# Designing a nanobody against a thioredoxin domain-containing protein

The target is a bacterial thioredoxin domain-containing protein.

Target sequence: MQPIPVLAEAPRVGHLAPDFVLTTLDGREVRLSDYRGHVVFLNFWATWCGPCKVEMPAMERLYREYRRQGFAILAVSTDEEGAAVTRPFRDSLGLSFTIAHDPEMIAGRLYGVRTLPVTFLVNRDGVITHRIFGARDWGDAEARDGIQKLLRIR

Starting nanobody, numbered sequentially along the chain: QVQLVESGGGSVQAGGSLRLSCAASGYTLSTHRVAWFRQAPGKGDERVAVIKSAEGYTNYADSVKGRFTISQDNAKNTVYLQMNSLKPEDTALYYCASIILSSSRAVEYNWGQGTQVTVSS

Folding the sequences together gives this model.
Amino acid sequence: MQPIPVLAEAPRVGHLAPDFVLTTLDGREVRLSDYRGHVVFLNFWATWCGPCKVEMPAMERLYREYRRQGFAILAVSTDEEGAAVTRPFRDSLGLSFTIAHDPEMIAGRLYGVRTLPVTFLVNRDGVITHRIFGARDWGDAEARDGIQKLLRIR
Amino acid sequence: QVQLVESGGGSVQAGGSLRLSCAASGYTLSTHRVAWFRQAPGKGDERVAVIKSAEGYTNYADSVKGRFTISQDNAKNTVYLQMNSLKPEDTALYYCASIILSSSRAVEYNWGQGTQVTVSS
Repeated sequence: MQPIPVLAEAPRVGHLAPDFVLTTLDGREVRLSDYRGHVVFLNFWATWCGPCKVEMPAMERLYREYRRQGFAILAVSTDEEGAAVTRPFRDSLGLSFTIAHDPEMIAGRLYGVRTLPVTFLVNRDGVITHRIFGARDWGDAEARDGIQKLLRIR
Repeated sequence: QVQLVESGGGSVQAGGSLRLSCAASGYTLSTHRVAWFRQAPGKGDERVAVIKSAEGYTNYADSVKGRFTISQDNAKNTVYLQMNSLKPEDTALYYCASIILSSSRAVEYNWGQGTQVTVSS
């Protein structure tokens, strides 16, 4: 048996975001590469992660504000229980952005996820422009300005 | 500095048993979710067992239920995976992962490097 790496090197800012395929909470298949032309807020989280929950109301407001301008949120849950725990979580917070499941940590390992939450901003060409560790107030002026700048680039 | 170190892997014939250990240093496992994962050639990663010792909770993948048992020895700061009735399809690199709270804004995953299990028919 050939050596198998335990964790992939985290993707670098300025490089193409590694592609993956996951199943959404609604049972659909989603590929990151299907989001070309959109600015993607790629968020890794779990229902048991307190800081993840704290930032989600602001994420929802950001999504509702910019979704018509080509802004997408892809929230990748690392919960081993999948939809059984993410569905009540979504309902309790009134979230409308896409939740996808990574119970085996395939995408999580591909992205070198060691901290939750972690967010990768991916531009319309599929390039990672930012990597943000930990929860933040996504409703503040700096975050909103950063998203708006990415959206203006066609 | 936090570390997880797996041990106890090796080669065994089908029907045999192995006990894997996941020893933590730099933090206490007793209040954390700890999971065993495995990587097999040509398959995606599979989470095979989870323990949350403080809550008395365990969970197993369907493929290993009734054969594998996850347990924890808090005095040794170690989580175990007892693997019985091993099958060739259990051949994989087994590794453990736990979380630690790193701040009010984040939790951190801590991953081991893994221990190989090979089950021959």

All structures and binding effects described here are computed rather than measured.

## The CDR3 loop

Is A106G, in the binder's CDR3, worth making? Probably not; binding is predicted to fall sharply. In the starting design, A106 only grazes the target's P51, L116, P117 and G134, yet with glycine no reliable complex emerges. Such light contacts hardly explain the loss, though glycine may make the loop too flexible.

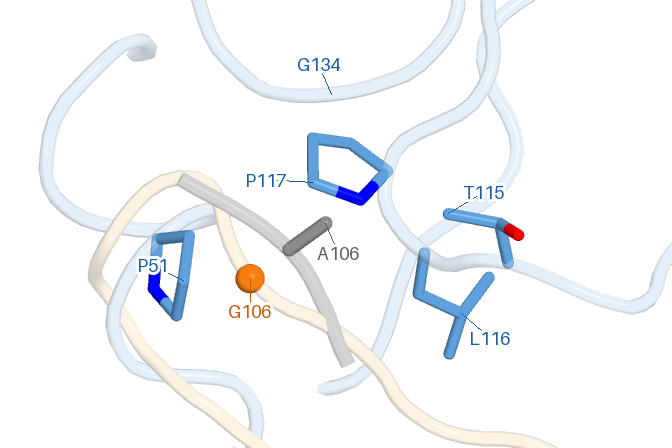
A106G laid onto the earlier design's pose, with the old side chain gray, the new residue orange, and target P51, T115, L116, P117 and G134 blue. Each close-up shows one of several predicted models, with close polar atoms joined by dashes; the text goes by what most predictions agree on, which may be fewer bonds.

Would you call the E108D variant a gain, a loss or neutral for binding? Neutral, by prediction. The binder's E108 brushes target R114 and T115, while the shorter aspartate keeps the charge and hydrogen-bonds to T115. Binder W111 gains packing against target R114, but binder Y95 loses its packing against target R109. These changes may cancel, and the starting design remains the running best.

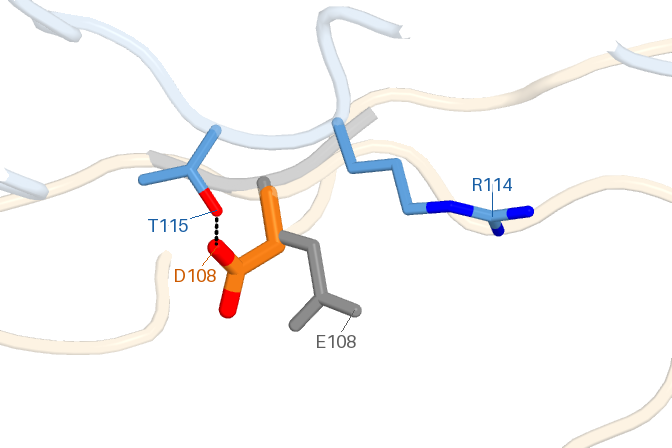
E108D beside target R114 and T115.

How would you characterise the effect of R105L on binding? Unfavourable: predicted binding suffers greatly. Binder R105 makes a backbone-to-backbone hydrogen bond with target A135, and the leucine variant cannot be placed with confidence. Leucine has the same backbone groups, so that bond alone does not explain the result.

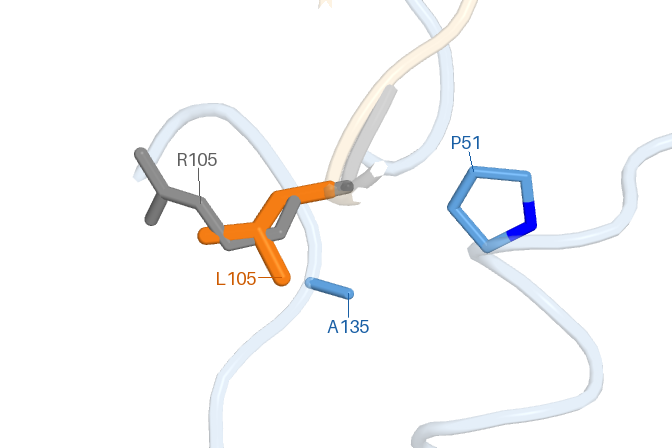
R105L near target P51 and A135.

Is Y57L+S104K+A106S+V107Y, which changes CDR2 as well as CDR3, an upgrade? No, it is a predicted downgrade, with no dependable binding position. The binder's Y57, S104 and A106 make only glancing contacts, but its V107 rests against target W48, C49 and L116 and pairs backbones with L116. Tyrosine may be too bulky for that snug site, although the four mutations cannot be judged separately.

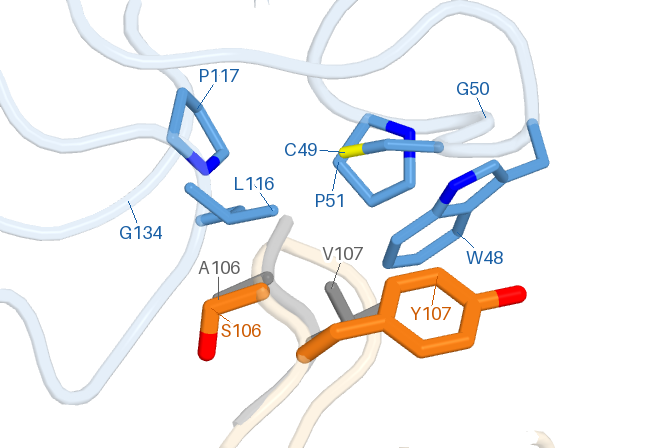
V107Y and A106S among target W48, C49, P51, L116 and G134.

Would you expect Y109D to help the binder engage the target? No, it is expected to hinder engagement severely. Binder Y109 lies against target W48, R114 and L116, hydrogen-bonds to T78 and pairs its backbone with that of R114. With aspartate, no convincing complex forms, plausibly because a short, charged side chain cannot cover the largely nonpolar surface under the ring.

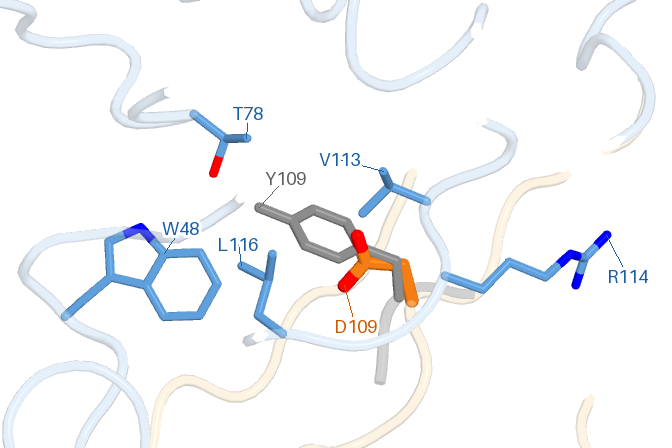
Y109D laid onto the earlier design's pose, with target W48, T78, V113, R114 and L116.

Does A106F leave the target bound more firmly than the running best does? No, about as firmly in the prediction. Where alanine made only faint contact, phenylalanine leans on target T115, while binder V107 gives up its packing against target C49. The position evidently has room for a ring but gains little from one, so alanine stays.

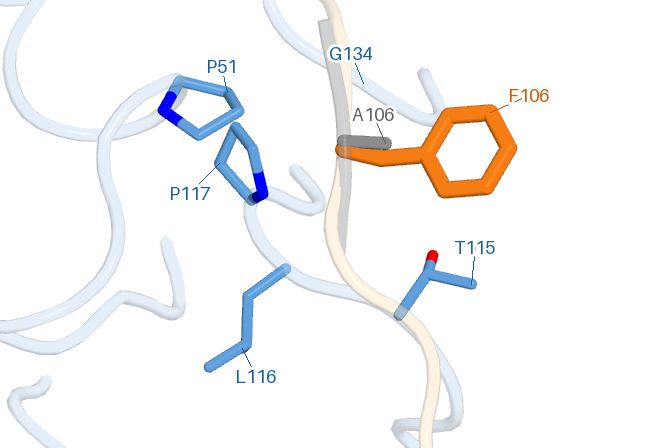
A106F with target P51, T115, L116, P117 and G134.

Is R105F worth adopting? Probably not; a steep drop in binding is predicted. The arginine's backbone bond to target A135 gives way to an uncertain placement of the whole binder. As with leucine, a hydrophobic replacement suits the starting loop poorly, for reasons the contacts do not reveal.

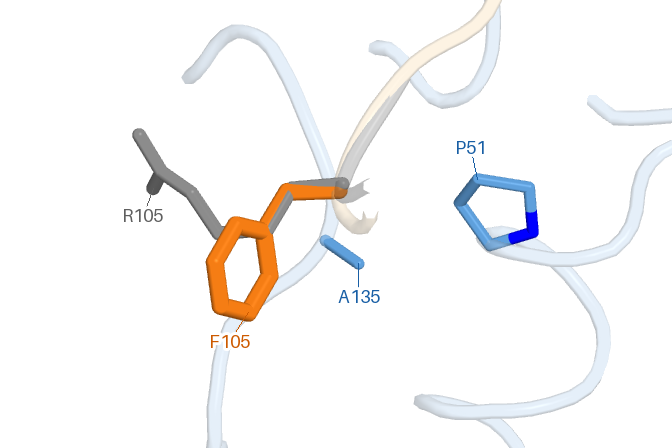
R105F near target P51 and A135.

Is the S104W variant a gain, a loss or neutral? It is a loss in predicted binding. Binder S104 just skims target P51, and the tryptophan variant has no well-defined bound position. With so little contact to lose, one possibility is that the large ring disturbs the shape of the loop.

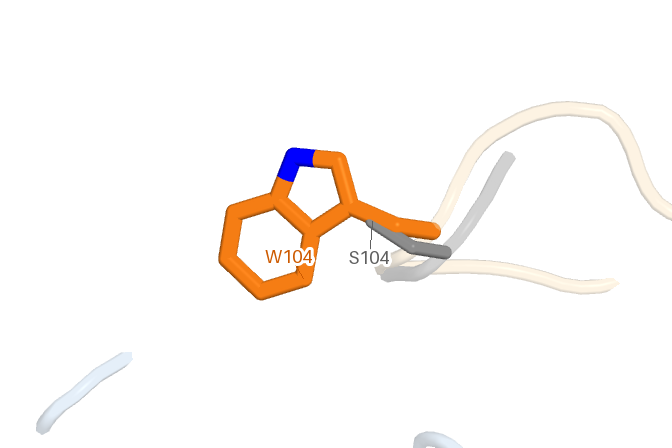
S104W, with no target residue close enough to be drawn.

## CDR1 and CDR2 alongside CDR3

What effect does R33S+Y57R+S104G+Y109H have on binding? A strongly unfavourable one is predicted, and the binder finds no clear seat. Binder R33, in CDR1, lies against target W48 and forms salt bridges with E80 and E81, which serine cannot do. Histidine also offers a smaller, more polar ring than binder Y109, another partner of W48. Both changes are plausible causes, but neither is isolated here.

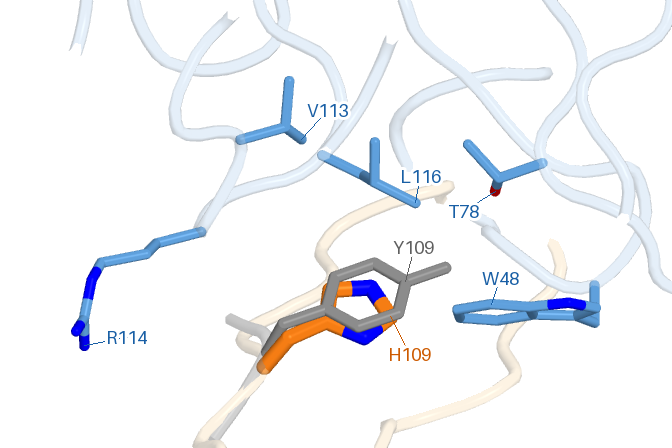
Y109H laid onto the earlier design's pose, with target W48, T78, V113, R114 and L116.

Is R105A an upgrade? No, it is a predicted downgrade, though milder than leucine or phenylalanine at this position. Again the complex is too uncertain to show whether the backbone bond to target A135 survives. In the starting loop, losing arginine seems costly, and adding hydrophobic bulk may cost more.

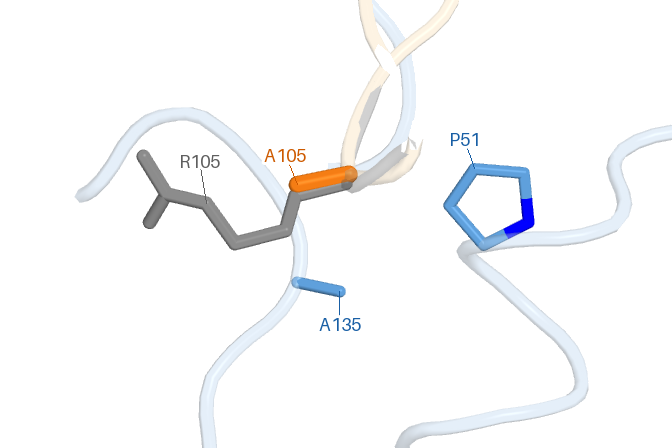
R105A near target P51 and A135.

Should R33D+V50A+I99L+V107I help the binder engage? No, modelled engagement is far poorer, with no trustworthy arrangement of the two chains. R33D puts a negative charge where arginine paired with target E80 and E81, which suggests repulsion. V50A trims a side chain resting on E80, while I99L and V107I reshape two that meet target W48. Any of these could contribute.

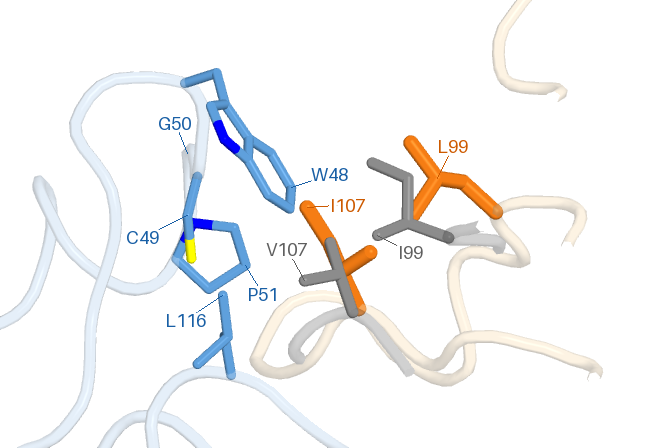
V107I and I99L with target W48, C49, G50, P51 and L116.

Does T31N+L101E+S104P+R105Y hold the target more firmly than the running best, still the starting design? Yes, far more firmly by prediction, and it becomes the running best. The mutated positions show little change in contacts: binder residues 31 and 101 have no lasting contact before or after, P104 grazes target P51 as serine did, and Y105 keeps the backbone bond to target A135.

The differences appear elsewhere. Binder F37 and A61 gain packing against target R109 and E104, respectively, and binder Q39 hydrogen-bonds to the backbone of target V6. Binder Y95, V107 and W111 lose packing against target R109, C49 and L7, respectively. Proline may stiffen CDR3 in a useful shape, but no single mutation can take the credit. Given the outcome of R105F, the acceptance of tyrosine may depend on its hydroxyl or on its new neighbours.

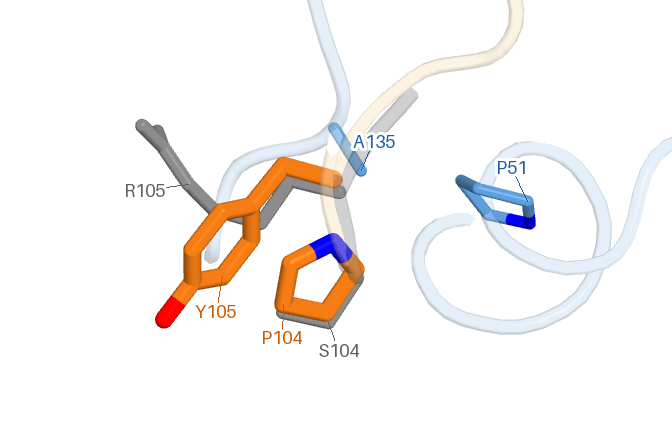
R105Y and S104P near target P51 and A135.

## Loop positions at the rim of the interface

Is it worth adding E55D, in CDR2? Probably, yes. A gain in binding is predicted, and the mutation is carried forward. Neither glutamate nor the shorter aspartate stays in touch with the target, and the only contact change is that binder Q39 stops packing against target V6. The contacts leave this gain unexplained.

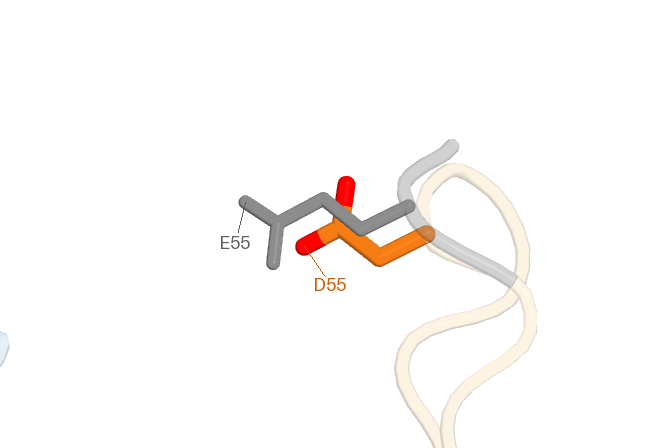
E55D, with no target residue close enough to be drawn.

Would you label N31D+S103N+P104S+E108T a gain, a loss or neutral? A large loss in predicted binding, so the running best stands. Binder residue 31 still lacks a stable contact, 103 and 104 still brush target P51, and 108 rests on target T115 before and after. However, binder R47 loses both its packing and its backbone hydrogen bond with target E104. Removing the proline might loosen CDR3 and shift the framework, though the other mutations could equally be responsible.

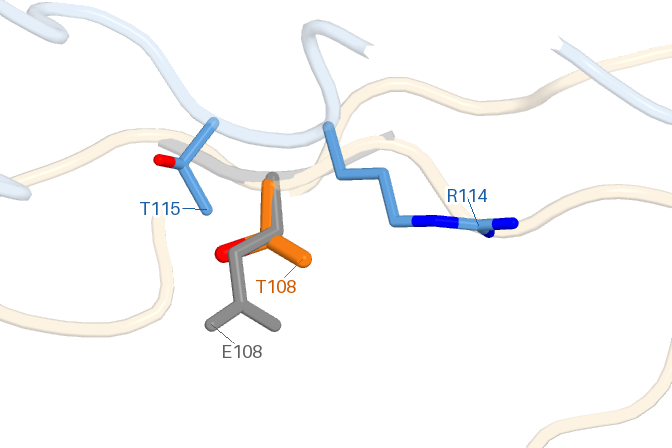
E108T beside target R114 and T115.

How would you describe the effect of I100Y, in CDR3? Favourable: predicted binding improves, and this variant becomes the running best. Neither side chain holds a contact with the target, so the effect is probably indirect. Binder R47, E101 and V107 gain packing against target E80, P51 and C49, respectively, while binder Y57, V107 and E108 lose it against target E80, L116 and T115. The tyrosine may alter how the loop settles.

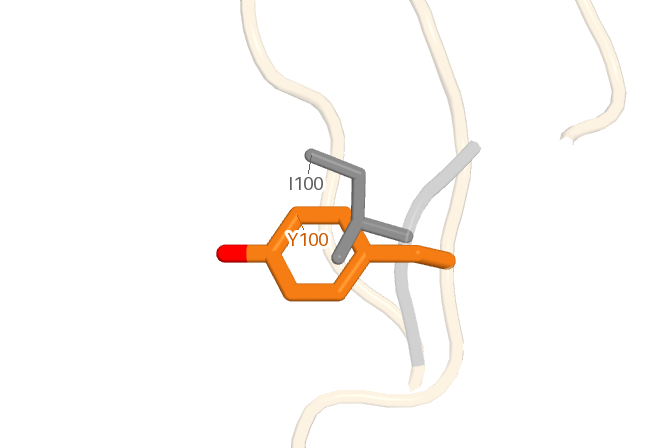
I100Y, with no target residue close enough to be drawn.

Is Y105Q an upgrade? No, it is more of a sidegrade in predicted binding, and tyrosine is kept. Glutamine makes the same backbone hydrogen bond to target A135. In this version of the loop the ring appears dispensable, at least when another sizeable polar side chain replaces it.

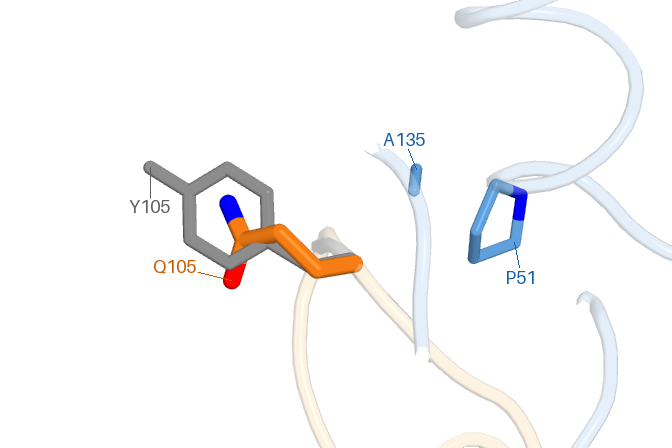
Y105Q near target P51 and A135.

## The interface as a whole

The best design overall carries T31N+E55D+I100Y+L101E+S104P+R105Y. It is predicted to bind far better than the starting design, with a confidently modelled interface.

Final sequence: QVQLVESGGGSVQAGGSLRLSCAASGYTLSNHRVAWFRQAPGKGDERVAVIKSADGYTNYADSVKGRFTISQDNAKNTVYLQMNSLKPEDTALYYCASIYESSPYAVEYNWGQGTQVTVSS

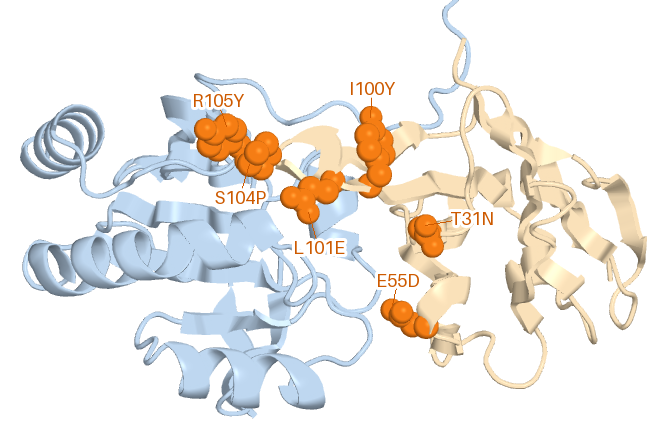
The final complex, with the target pale blue, the binder pale orange and the side chains that differ from the start as orange spheres.

The predictions favour a binder that surrounds target W48 and pairs backbones with the nearby loops. Binder I99 and V107 supply aliphatic surface against W48, and the aromatic Y109 lies against target M105, R114 and L116. Binder residues 105, 107 and 109 make backbone hydrogen bonds to target A135, L116 and R114, respectively.

They also favour positive charge facing target E80, provided by salt bridges from binder R33 and R47. The framework adds aromatic contacts, with binder F37, Y95 and W111 all meeting target R109, although these positions and R47 are never mutated here.

The predicted gains come from positions with little direct side-chain contact, which suggests that loop shape matters. The favoured choices are D55, Y100 and the set of N31, E101, P104 and Y105, with glutamine about as good at 105. The predictions disfavour glycine at binder position 106, aspartate at 109, tryptophan at 104 and, in the starting loop, leucine, phenylalanine or alanine at 105. Replacing binder R33 or enlarging V107 also looks risky, though that evidence comes only from combined mutations.